# Fitting a minibinder to an aromatic patch and its polar rim on a QdtA cupin protein

This site posed a problem of mixed chemistry. Aromatic and aliphatic side chains formed an oily surface, while nearby strands and loops offered acids, hydroxyls, histidines and exposed backbone. A binder had to cover the nonpolar surface while compensating polar groups for the water it displaced.

The target was a sugar 3,4-ketoisomerase QdtA cupin domain-containing protein from Cyanobacteriota, and the binder was a helical miniprotein of 81 residues. All structures were predicted, and the effect of each substitution was inferred from computation rather than measured.

Target sequence: MMPQKTHPFSLDSTYVVLGEDGTAIPVPVSSTFFDDLGRQFGSFQGKRLVSHFTFDQDWDTWEMHPAGEEFVCLLSGQVDVVLEHDGAEHRVHLNSSGAYVLVPRSTWHTARVYAPSAMLFITPGEGTQHRPV

Starting binder: MTAKEFFKAGIPFSSHLFAPVLKHRLEEMTAGEVEDQLRFYRRLQEENEADRESPEADRQDYKAMIQVALKVIAARKAALQ

Backbone model:
């Protein structure tokens, strides 16, 4: 008997929560998504979110993730991922499908978007902070 | 719910979740209700810009809410074509 999780999903509508125990749990994106995640996973300690977003302009915010490293992968388009280190900006150019950067723990980062872009993220979300560009 | 409360609810996961979650909420509303929300977001933005003590983060949040609402309105208009 095939497990229920073996039918196809799409990151356009359903993200995945990865647990420390090796579990992978699909979570539909919905109007109640934040409530659903809070109910199922609490503080998100030890969890990572597999998500997908599209962008057609530069990000308005910097982010940092104190709980671990973030996997940031380009699926299509063209961006610079901009990392802040010791008050200076370091740019990582992504211009091909599958190009990715590993954002270090507690590192402020944002993006410059040069074409409509689709990006895949694996985010250790606990304690995430953001601030305006 | 204010933009600040909405972004705060998403912070333990990813700040990029704001737009798709708000989009789903607005898509559950009628076209008239979305227009009402857009007017409300614009009023909040105006009040925020008039308040010298409002943080810049709040200003960016209201801008983001307006953009999501405009995209939902535009998508519905295109779907009627």
């Amino acid at each position: 008997m095939m497990p229920q999780k073996t039918h196809p999903f799409s990151l356009d509508s359903t993200y995945v929560v990865l647990g420390e125990d090796g579990t992978a749990i699909p979570v539909p994106v919905s109007s109640t998504f934040f409530d659903d995640l809070g109910r199922q996973f609490g503080s998100f300690q030890g969890k990572r979110l597999v998500s997908h977003f599209t962008f057609d302009q530069d990000w308005d915010t910097w982010e940092m993730h104190p709980a671990g490293e973030e996997f940031v992968c380009l699926l299509s388009g063209q961006v610079d991922v901009v990392l802040e280190h010791d008050g200076a900006e370091h740019r990582v150019h992504l211009n091909s499908s599958g190009a990715y950067v590993l954002v270090p723990r507690s590192t402020w980062h944002t993006a410059r978007v040069y074409a409509p872009s689709a990006m895949l993220f694996i985010t250790p979300g606990e304690g995430t902070q953001h601030r305006p560009v | 719910m204010t933009a600040k409360e909405f972004f705060k609810a998403g912070i333990p996961f990813s700040s990029h979740l704001f737009a798709p979650v708000l989009k789903h909420r607005l898509e559950e509303m009628t076209a008239g209700e979305v227009e009402d929300q857009l007017r409300f977001y614009r009023r909040l933005q105006e009040e925020n810009e008039a308040d010298r003590e409002s943080p810049e983060a709040d200003r960016q949040d209201y801008k983001a809410m307006i953009q999501v609402a405009l995209k939902v309105i535009a998508a519905r208009k295109a779907a009627l074509q």

Target residues are labelled as such below, and all others belong to the binder. Initially, helix 2 laid H16 against target F53, F55 and W59, and L17 against target Y15, F33, F34, L49 and F53. F13, in the preceding loop, covered target F34, L37 and F44, while helix 4 reached target P132. Each step began from the best design so far, the incumbent, and was compared with it.

## 1. Positions 15, 21 and 25

Changing S to R at position 15, V to A at position 21 and R to L at position 25 gave a far poorer predicted binder. S15 had hydrogen-bonded to target E63, V21 had rested on target S31, F33 and F34, and R25 had bonded to the backbone of target S31. The variant could not be placed reliably, leaving its contacts and the responsible substitution unknown.

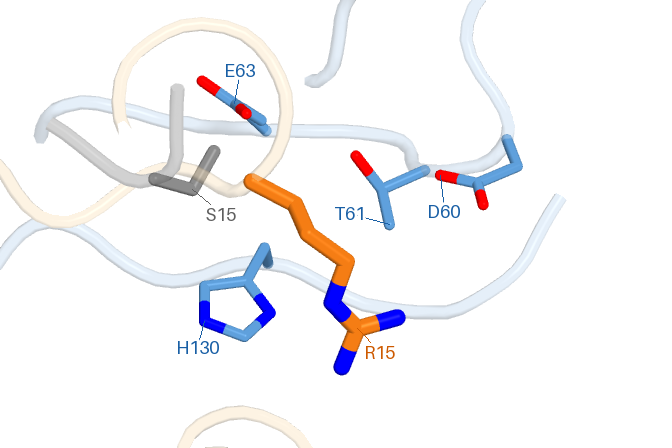
S to R at position 15 near target T61, E63 and H130, with the old side chain gray, the new one orange and target residues blue. These views use one predicted model apiece and draw its polar contacts as dashes; the text goes by what most predictions agree on, which may be fewer bonds.

## 2. Position 20

The substitution of P to K at position 20 made a far better predicted binder, which became the incumbent. Proline had only grazed target Y15, V29 and F53. Lysine lay against target V29 and F53 and hydrogen-bonded to target Y15 and the backbone of target H52. Its hydrocarbon stem and polar tip probably suited this mixed surface, and removing proline may also have steadied helix 2. Farther away, D61 gained a hydrogen bond to target H130.

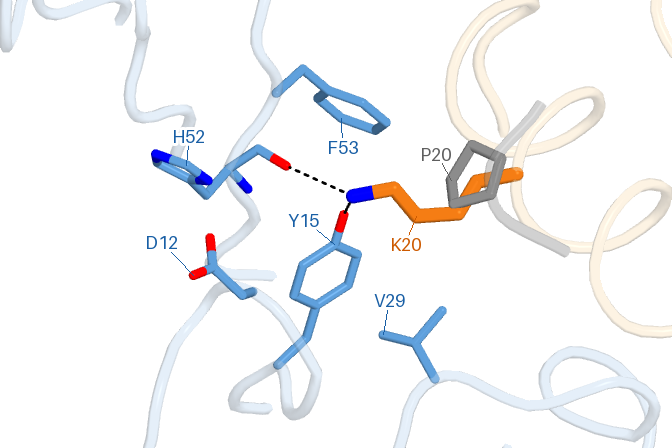
P to K at position 20 among target D12, Y15, V29, H52 and F53.

## 3. Positions 10, 16 and 60

Together, G to M at position 10, H to M at position 16 and Q to Y at position 60 produced a poorer predicted binder. M10 brushed target F34 as lightly as glycine had, and M16 kept the aromatic neighbours of histidine. Y60 gave up glutamine's hydrogen bond to target D60, and S15 lost one to target E63. The missing polar contacts may explain the decline, although no substitution was isolated.

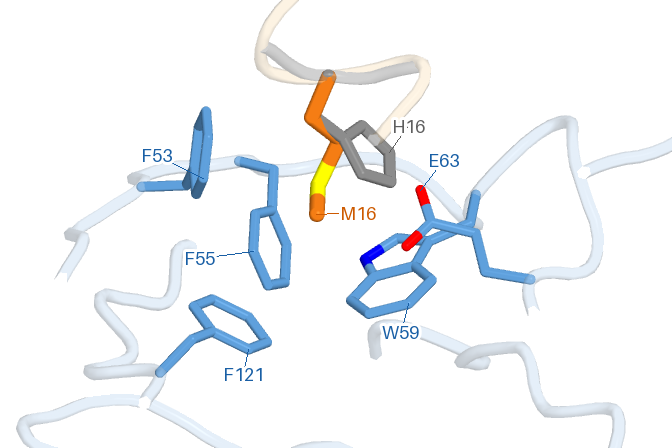
H to M at position 16 beside target F53, F55, W59 and E63.

## 4. Positions 9, 17 and 56

A much poorer predicted binder came from A to G at position 9, L to A at position 17 and E to W at position 56. A17 still touched target F34 and F53 but no longer reached target Y15 and F33. G9 had no lasting contact, and W56 lost glutamate's contact with target P132. An underfilled aromatic pocket at position 17 was a plausible cause, though glycine could also have loosened helix 1.

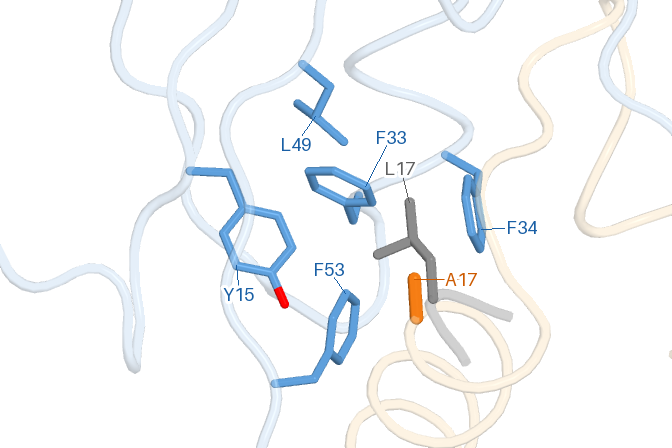
L to A at position 17 among target Y15, F33, F34 and F53.

## 5. Position 12

With P to Q at position 12, the design was about as good a predicted binder as the incumbent, which stayed. Proline's packing against target F44 and L49 gave way to backbone hydrogen bonding with target T128. Unlike proline, glutamine has a backbone NH to donate, and the new bonding may have roughly repaid the lost packing.

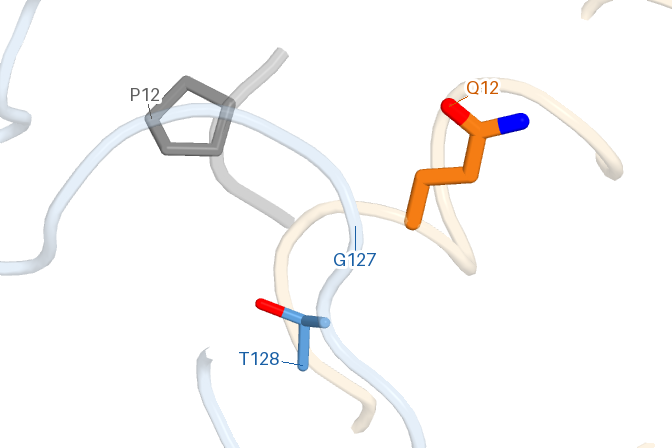
P to Q at position 12 near target G127 and T128, with the old binder laid onto the new pose.

## 6. Position 2

Changing T to N at position 2 left an essentially equivalent predicted binder and was not retained. Neither side chain made lasting contact from this terminal loop. R25 acquired a salt bridge to target D35, with no evident benefit.

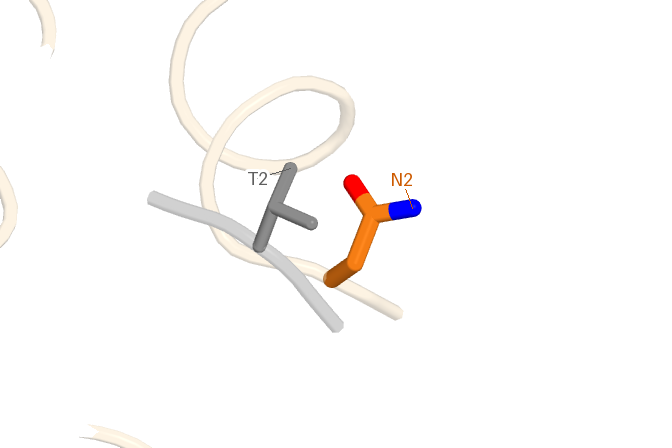
T to N at position 2, with no target residue close enough to draw.

## 7. Positions 10, 17 and 60

The combination of G to I at position 10, L to V at position 17 and Q to R at position 60 was a far poorer predicted binder. Valine, shorter than leucine and less suited to helices, lost target F53, while K20 lost its hydrogen bond to target Y15. I10 remained peripheral, and R60 bonded to the backbone of target D60. As in step 4, shortening L17 was a likely but unproven cause.

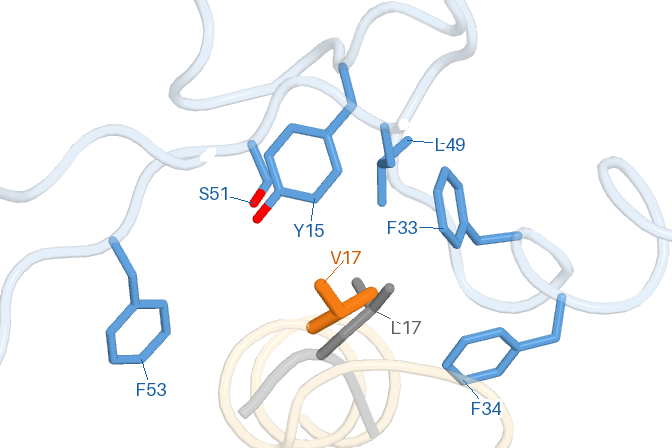
L to V at position 17 among target Y15, F33, F34 and F53.

## 8. Positions 12, 24 and 61

Substituting P to Q at position 12, H to L at position 24 and D to T at position 61 made neither a better nor a poorer predicted binder, so the incumbent stood. Q12 again bonded to target T128, and L24 covered target V29, S30 and S31 as histidine had. T61 lost aspartate's hydrogen bond to target H130, suggesting that this bond was either minor or compensated.

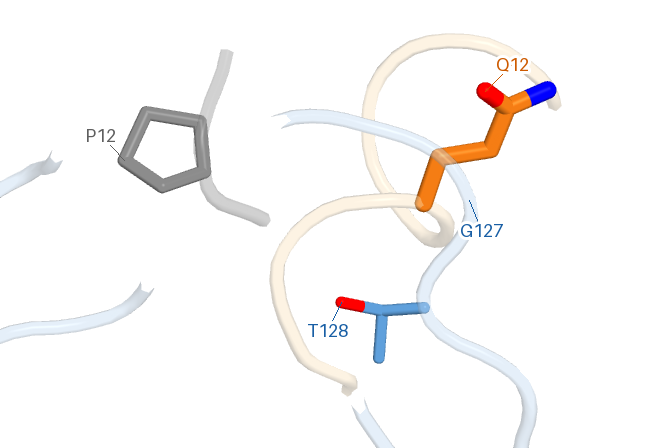
P to Q at position 12 beside target G127 and T128, with the old binder superimposed on the new pose.

## 9. Positions 10, 21 and 61

After G to W at position 10, V to Q at position 21 and D to N at position 61, the design was a much poorer predicted binder. No dependable arrangement of the complex emerged. Tryptophan may have crowded target F34, or polar glutamine may have suited target F33 and F34 less well than valine had. The fate of the bond from position 61 to target H130 was unknown.

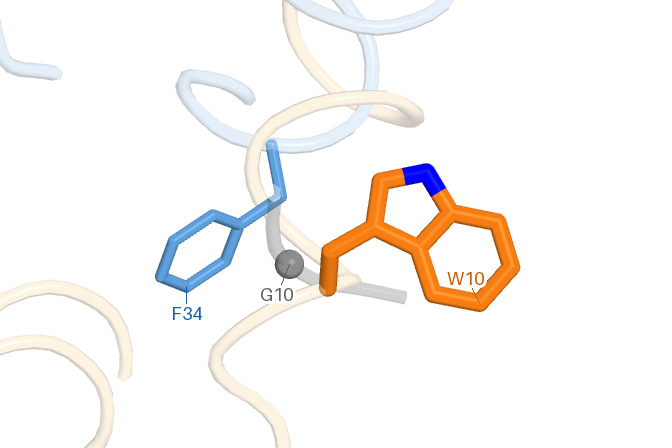
G to W at position 10 near target F34, with the variant laid onto the earlier design's pose.

## 10. Positions 17, 20 and 57

This step changed L to N at position 17, K to R at position 20 and A to G at position 57, yielding a far poorer predicted binder. Its placement was too uncertain to assign contacts. Asparagine would have put an amide where leucine had met aromatic rings, probably a costly exchange. Arginine might also have failed to reproduce lysine's bonding to target Y15, whereas A57 had had little contact to lose.

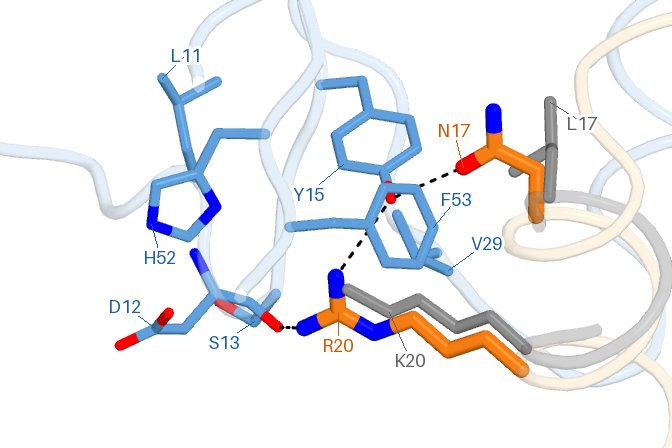
K to R at position 20 and L to N at position 17 near target D12, Y15, V29, H52 and F53.

## 11. Positions 12, 24 and 65

Combining P to Q at position 12, H to L at position 24 and M to N at position 65 gave a far better predicted binder, and all three joined K20 in the new incumbent. Q12 paired with the backbone of target T128, and L24 kept histidine's contacts. Where methionine had made no lasting contact, N65 touched and hydrogen-bonded to target H130. The backbones of F13 and D61 now bonded to that residue too.

Step 8 had included the same Q12 and L24, alongside T61, without benefit. That comparison pointed toward position 65, although the substitutions may have depended on one another.

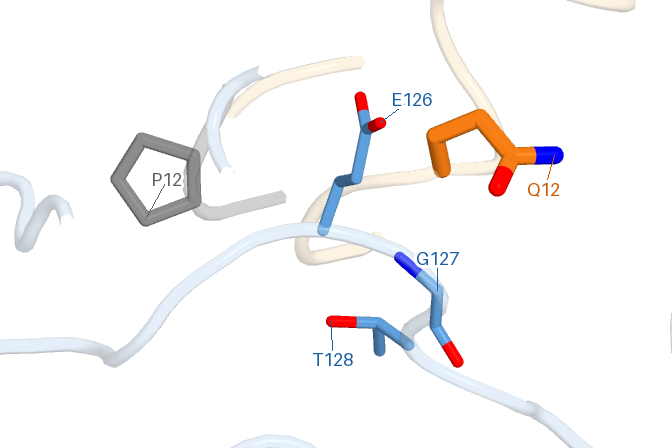
P to Q at position 12 near target E126, G127 and T128, with the old binder laid onto the new pose.

## 12. Position 71

A comparable predicted binder resulted from K to Y at position 71, and lysine was kept. It had hydrogen-bonded to target Q57 and formed a salt bridge with target D60, whereas tyrosine merely skimmed target Q57. Such polar contacts compete with water, which may explain why they were dispensable.

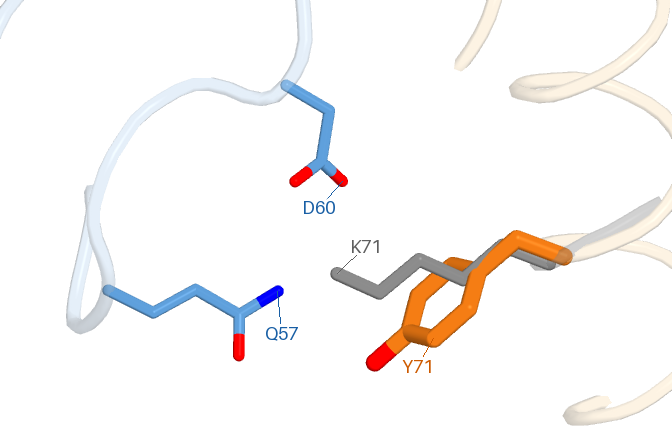
K to Y at position 71 beside target Q57 and D60.

## 13. Positions 12, 61 and 65

Changing Q to K at position 12, D to T at position 61 and N to L at position 65 made a far poorer predicted binder. K12 preserved the backbone pairing with target T128. However, T61 and L65 both lost hold of target H130, and the backbone bond from F13 to it disappeared. Disruption around this histidine probably mattered, though the step did not separate the substitutions.

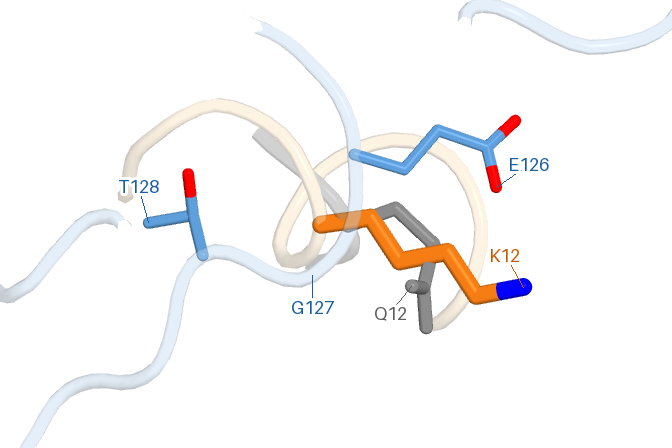
Q to K at position 12 beside target E126, G127 and T128.

## 14. Positions 35, 61 and 65

With E to D at position 35, D to T at position 61 and N to A at position 65, the variant was a similar predicted binder and was not adopted. Neither D35 nor A65 made steady contact, but T61 retained backbone pairing and packing with target H130.

The hydrogen bond from N65 was therefore apparently not essential. One interpretation was that compact asparagine or alanine let helix 4 settle against the target strand, while bulkier methionine or leucine hindered it.

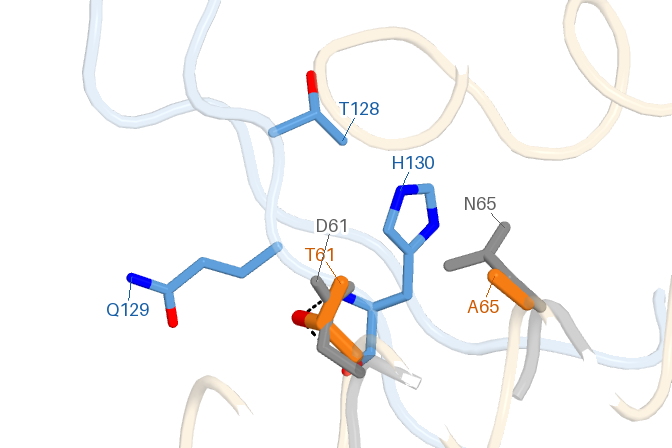
D to T at position 61 and N to A at position 65 near target T128, Q129 and H130.

## 15. Position 28

The substitution of E to L at position 28 gave a predicted binder on a par with the incumbent, which remained. Glutamate had hydrogen-bonded to target S31, which leucine only brushed. That bond seemed to contribute little.

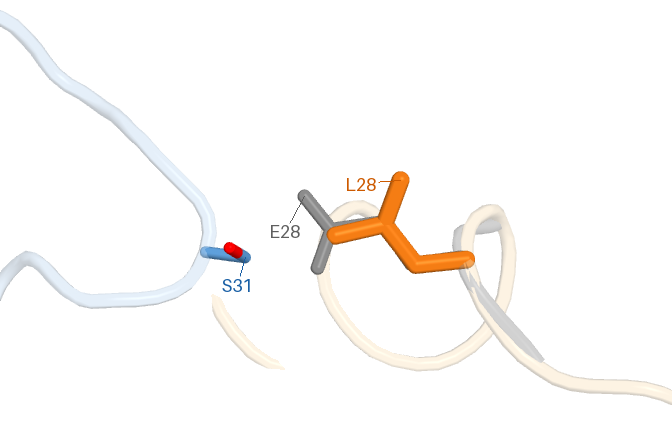
E to L at position 28 beside target S31.

## 16. Position 28

Changing E to M at position 28 produced no better or poorer a predicted binder, and glutamate stayed. Methionine also gave up the bond to target S31 for a glancing contact. Both nonpolar replacements suggested a tolerant position with little surface to bury.

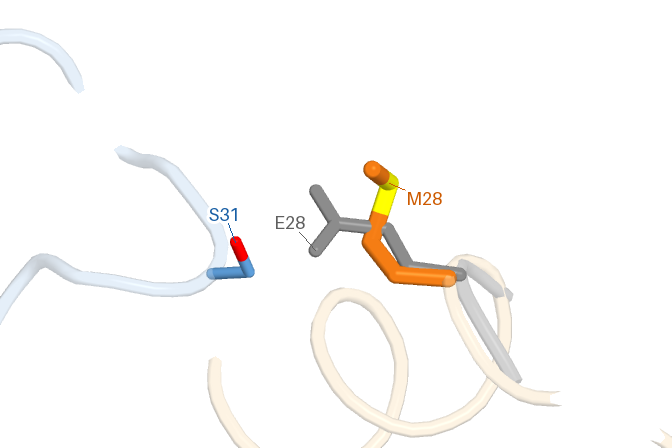
E to M at position 28 beside target S31.

## 17. Position 12

After Q to R at position 12, the design was a roughly equal predicted binder and was not carried forward. Arginine added a salt bridge to target E126, and its backbone bonded to target G127 and T128. Glutamine, lysine and arginine had all paired with this loop, suggesting that the backbone mattered more than the side chain.

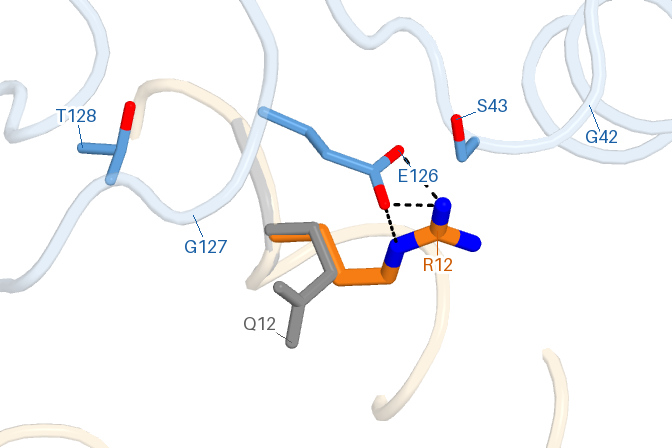
Q to R at position 12 near target E126, G127 and T128.

## 18. Positions 15, 16 and 71

Together, S to Y at position 15, H to F at position 16 and K to H at position 71 made a much poorer predicted binder. Y15 reached the backbone of target D60 but lost serine's side-chain bonds to target T61 and E63. F16 kept the aromatic contacts, H71 disengaged, and Q12 lost its pairing with target T128. Because K71 had been dispensable in step 12, suspicion fell on the bulk of Y15 or the loss of histidine's polar ring.

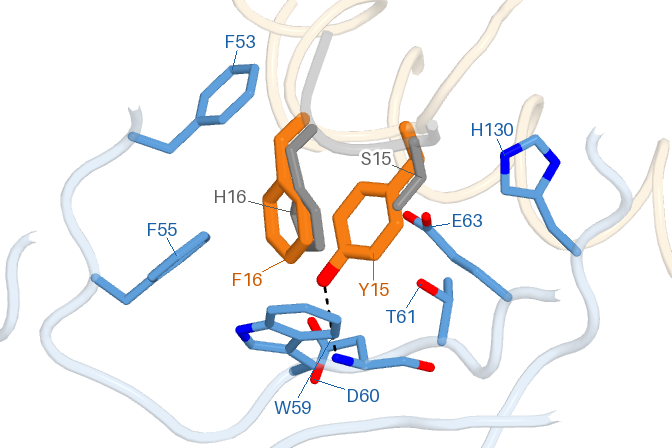
S to Y at position 15 and H to F at position 16 among target F53, F55, W59, T61 and E63.

## 19. Positions 13, 20 and 61

Substituting F to S at position 13, K to Y at position 20 and D to Q at position 61 gave a poorer predicted binder. S13 kept its backbone bond to target H130 but lost target L37 and F44. Y20 retained only target V29, and Q61 shifted from target H130 to target Q129. Any of these losses could have contributed.

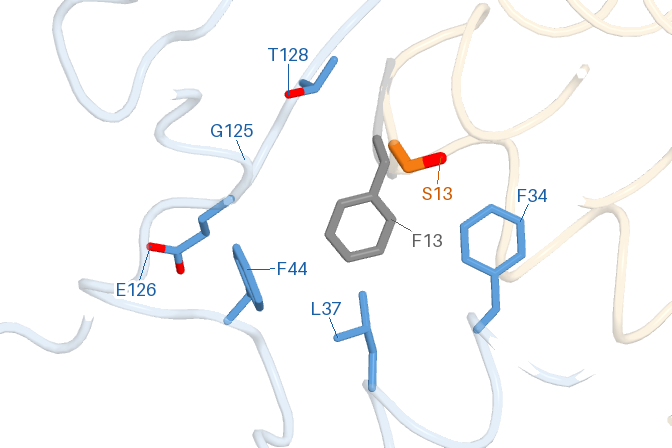
F to S at position 13 near target F34, L37 and F44.

## What the target wanted from a binder

The best design came from step 11 and was a far better predicted binder than the start, with a confidently modelled interface. It carried P to Q at position 12, P to K at position 20, H to L at position 24 and M to N at position 65.

Final binder: MTAKEFFKAGIQFSSHLFAKVLKLRLEEMTAGEVEDQLRFYRRLQEENEADRESPEADRQDYKANIQVALKVIAARKAALQ

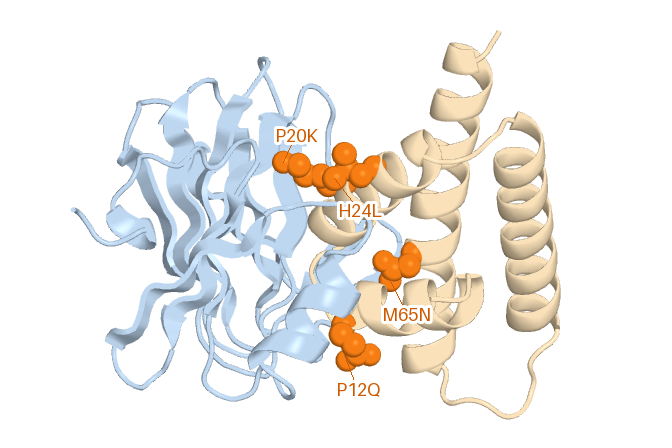
The whole final complex, with the target pale blue, the binder pale orange and side chains that differ from the start as orange spheres.

The predictions favored a hydrophobic centre of F13, L17 and V21 around target F34, with H16 against target F53, F55 and W59. Beside it, they favored a small hydroxyl side chain at position 15 for target T61 and E63, and lysine at position 20 to cross target V29 and F53 and bond to target Y15. Only that lysine's benefit was shown by a single substitution. Along the rim, the favored arrangement paired the backbones of positions 12 and 61 with target T128 and H130, with a compact residue at position 65.

Positions 2, 28 and 71 tolerated the replacements tried, and extra salt bridges brought no evident gain. On the less certain evidence of combined substitutions, the predictions argued against shrinking the hydrophobic centre or making it polar, replacing H16 or K20, and adding bulk at positions 10, 15 or 65.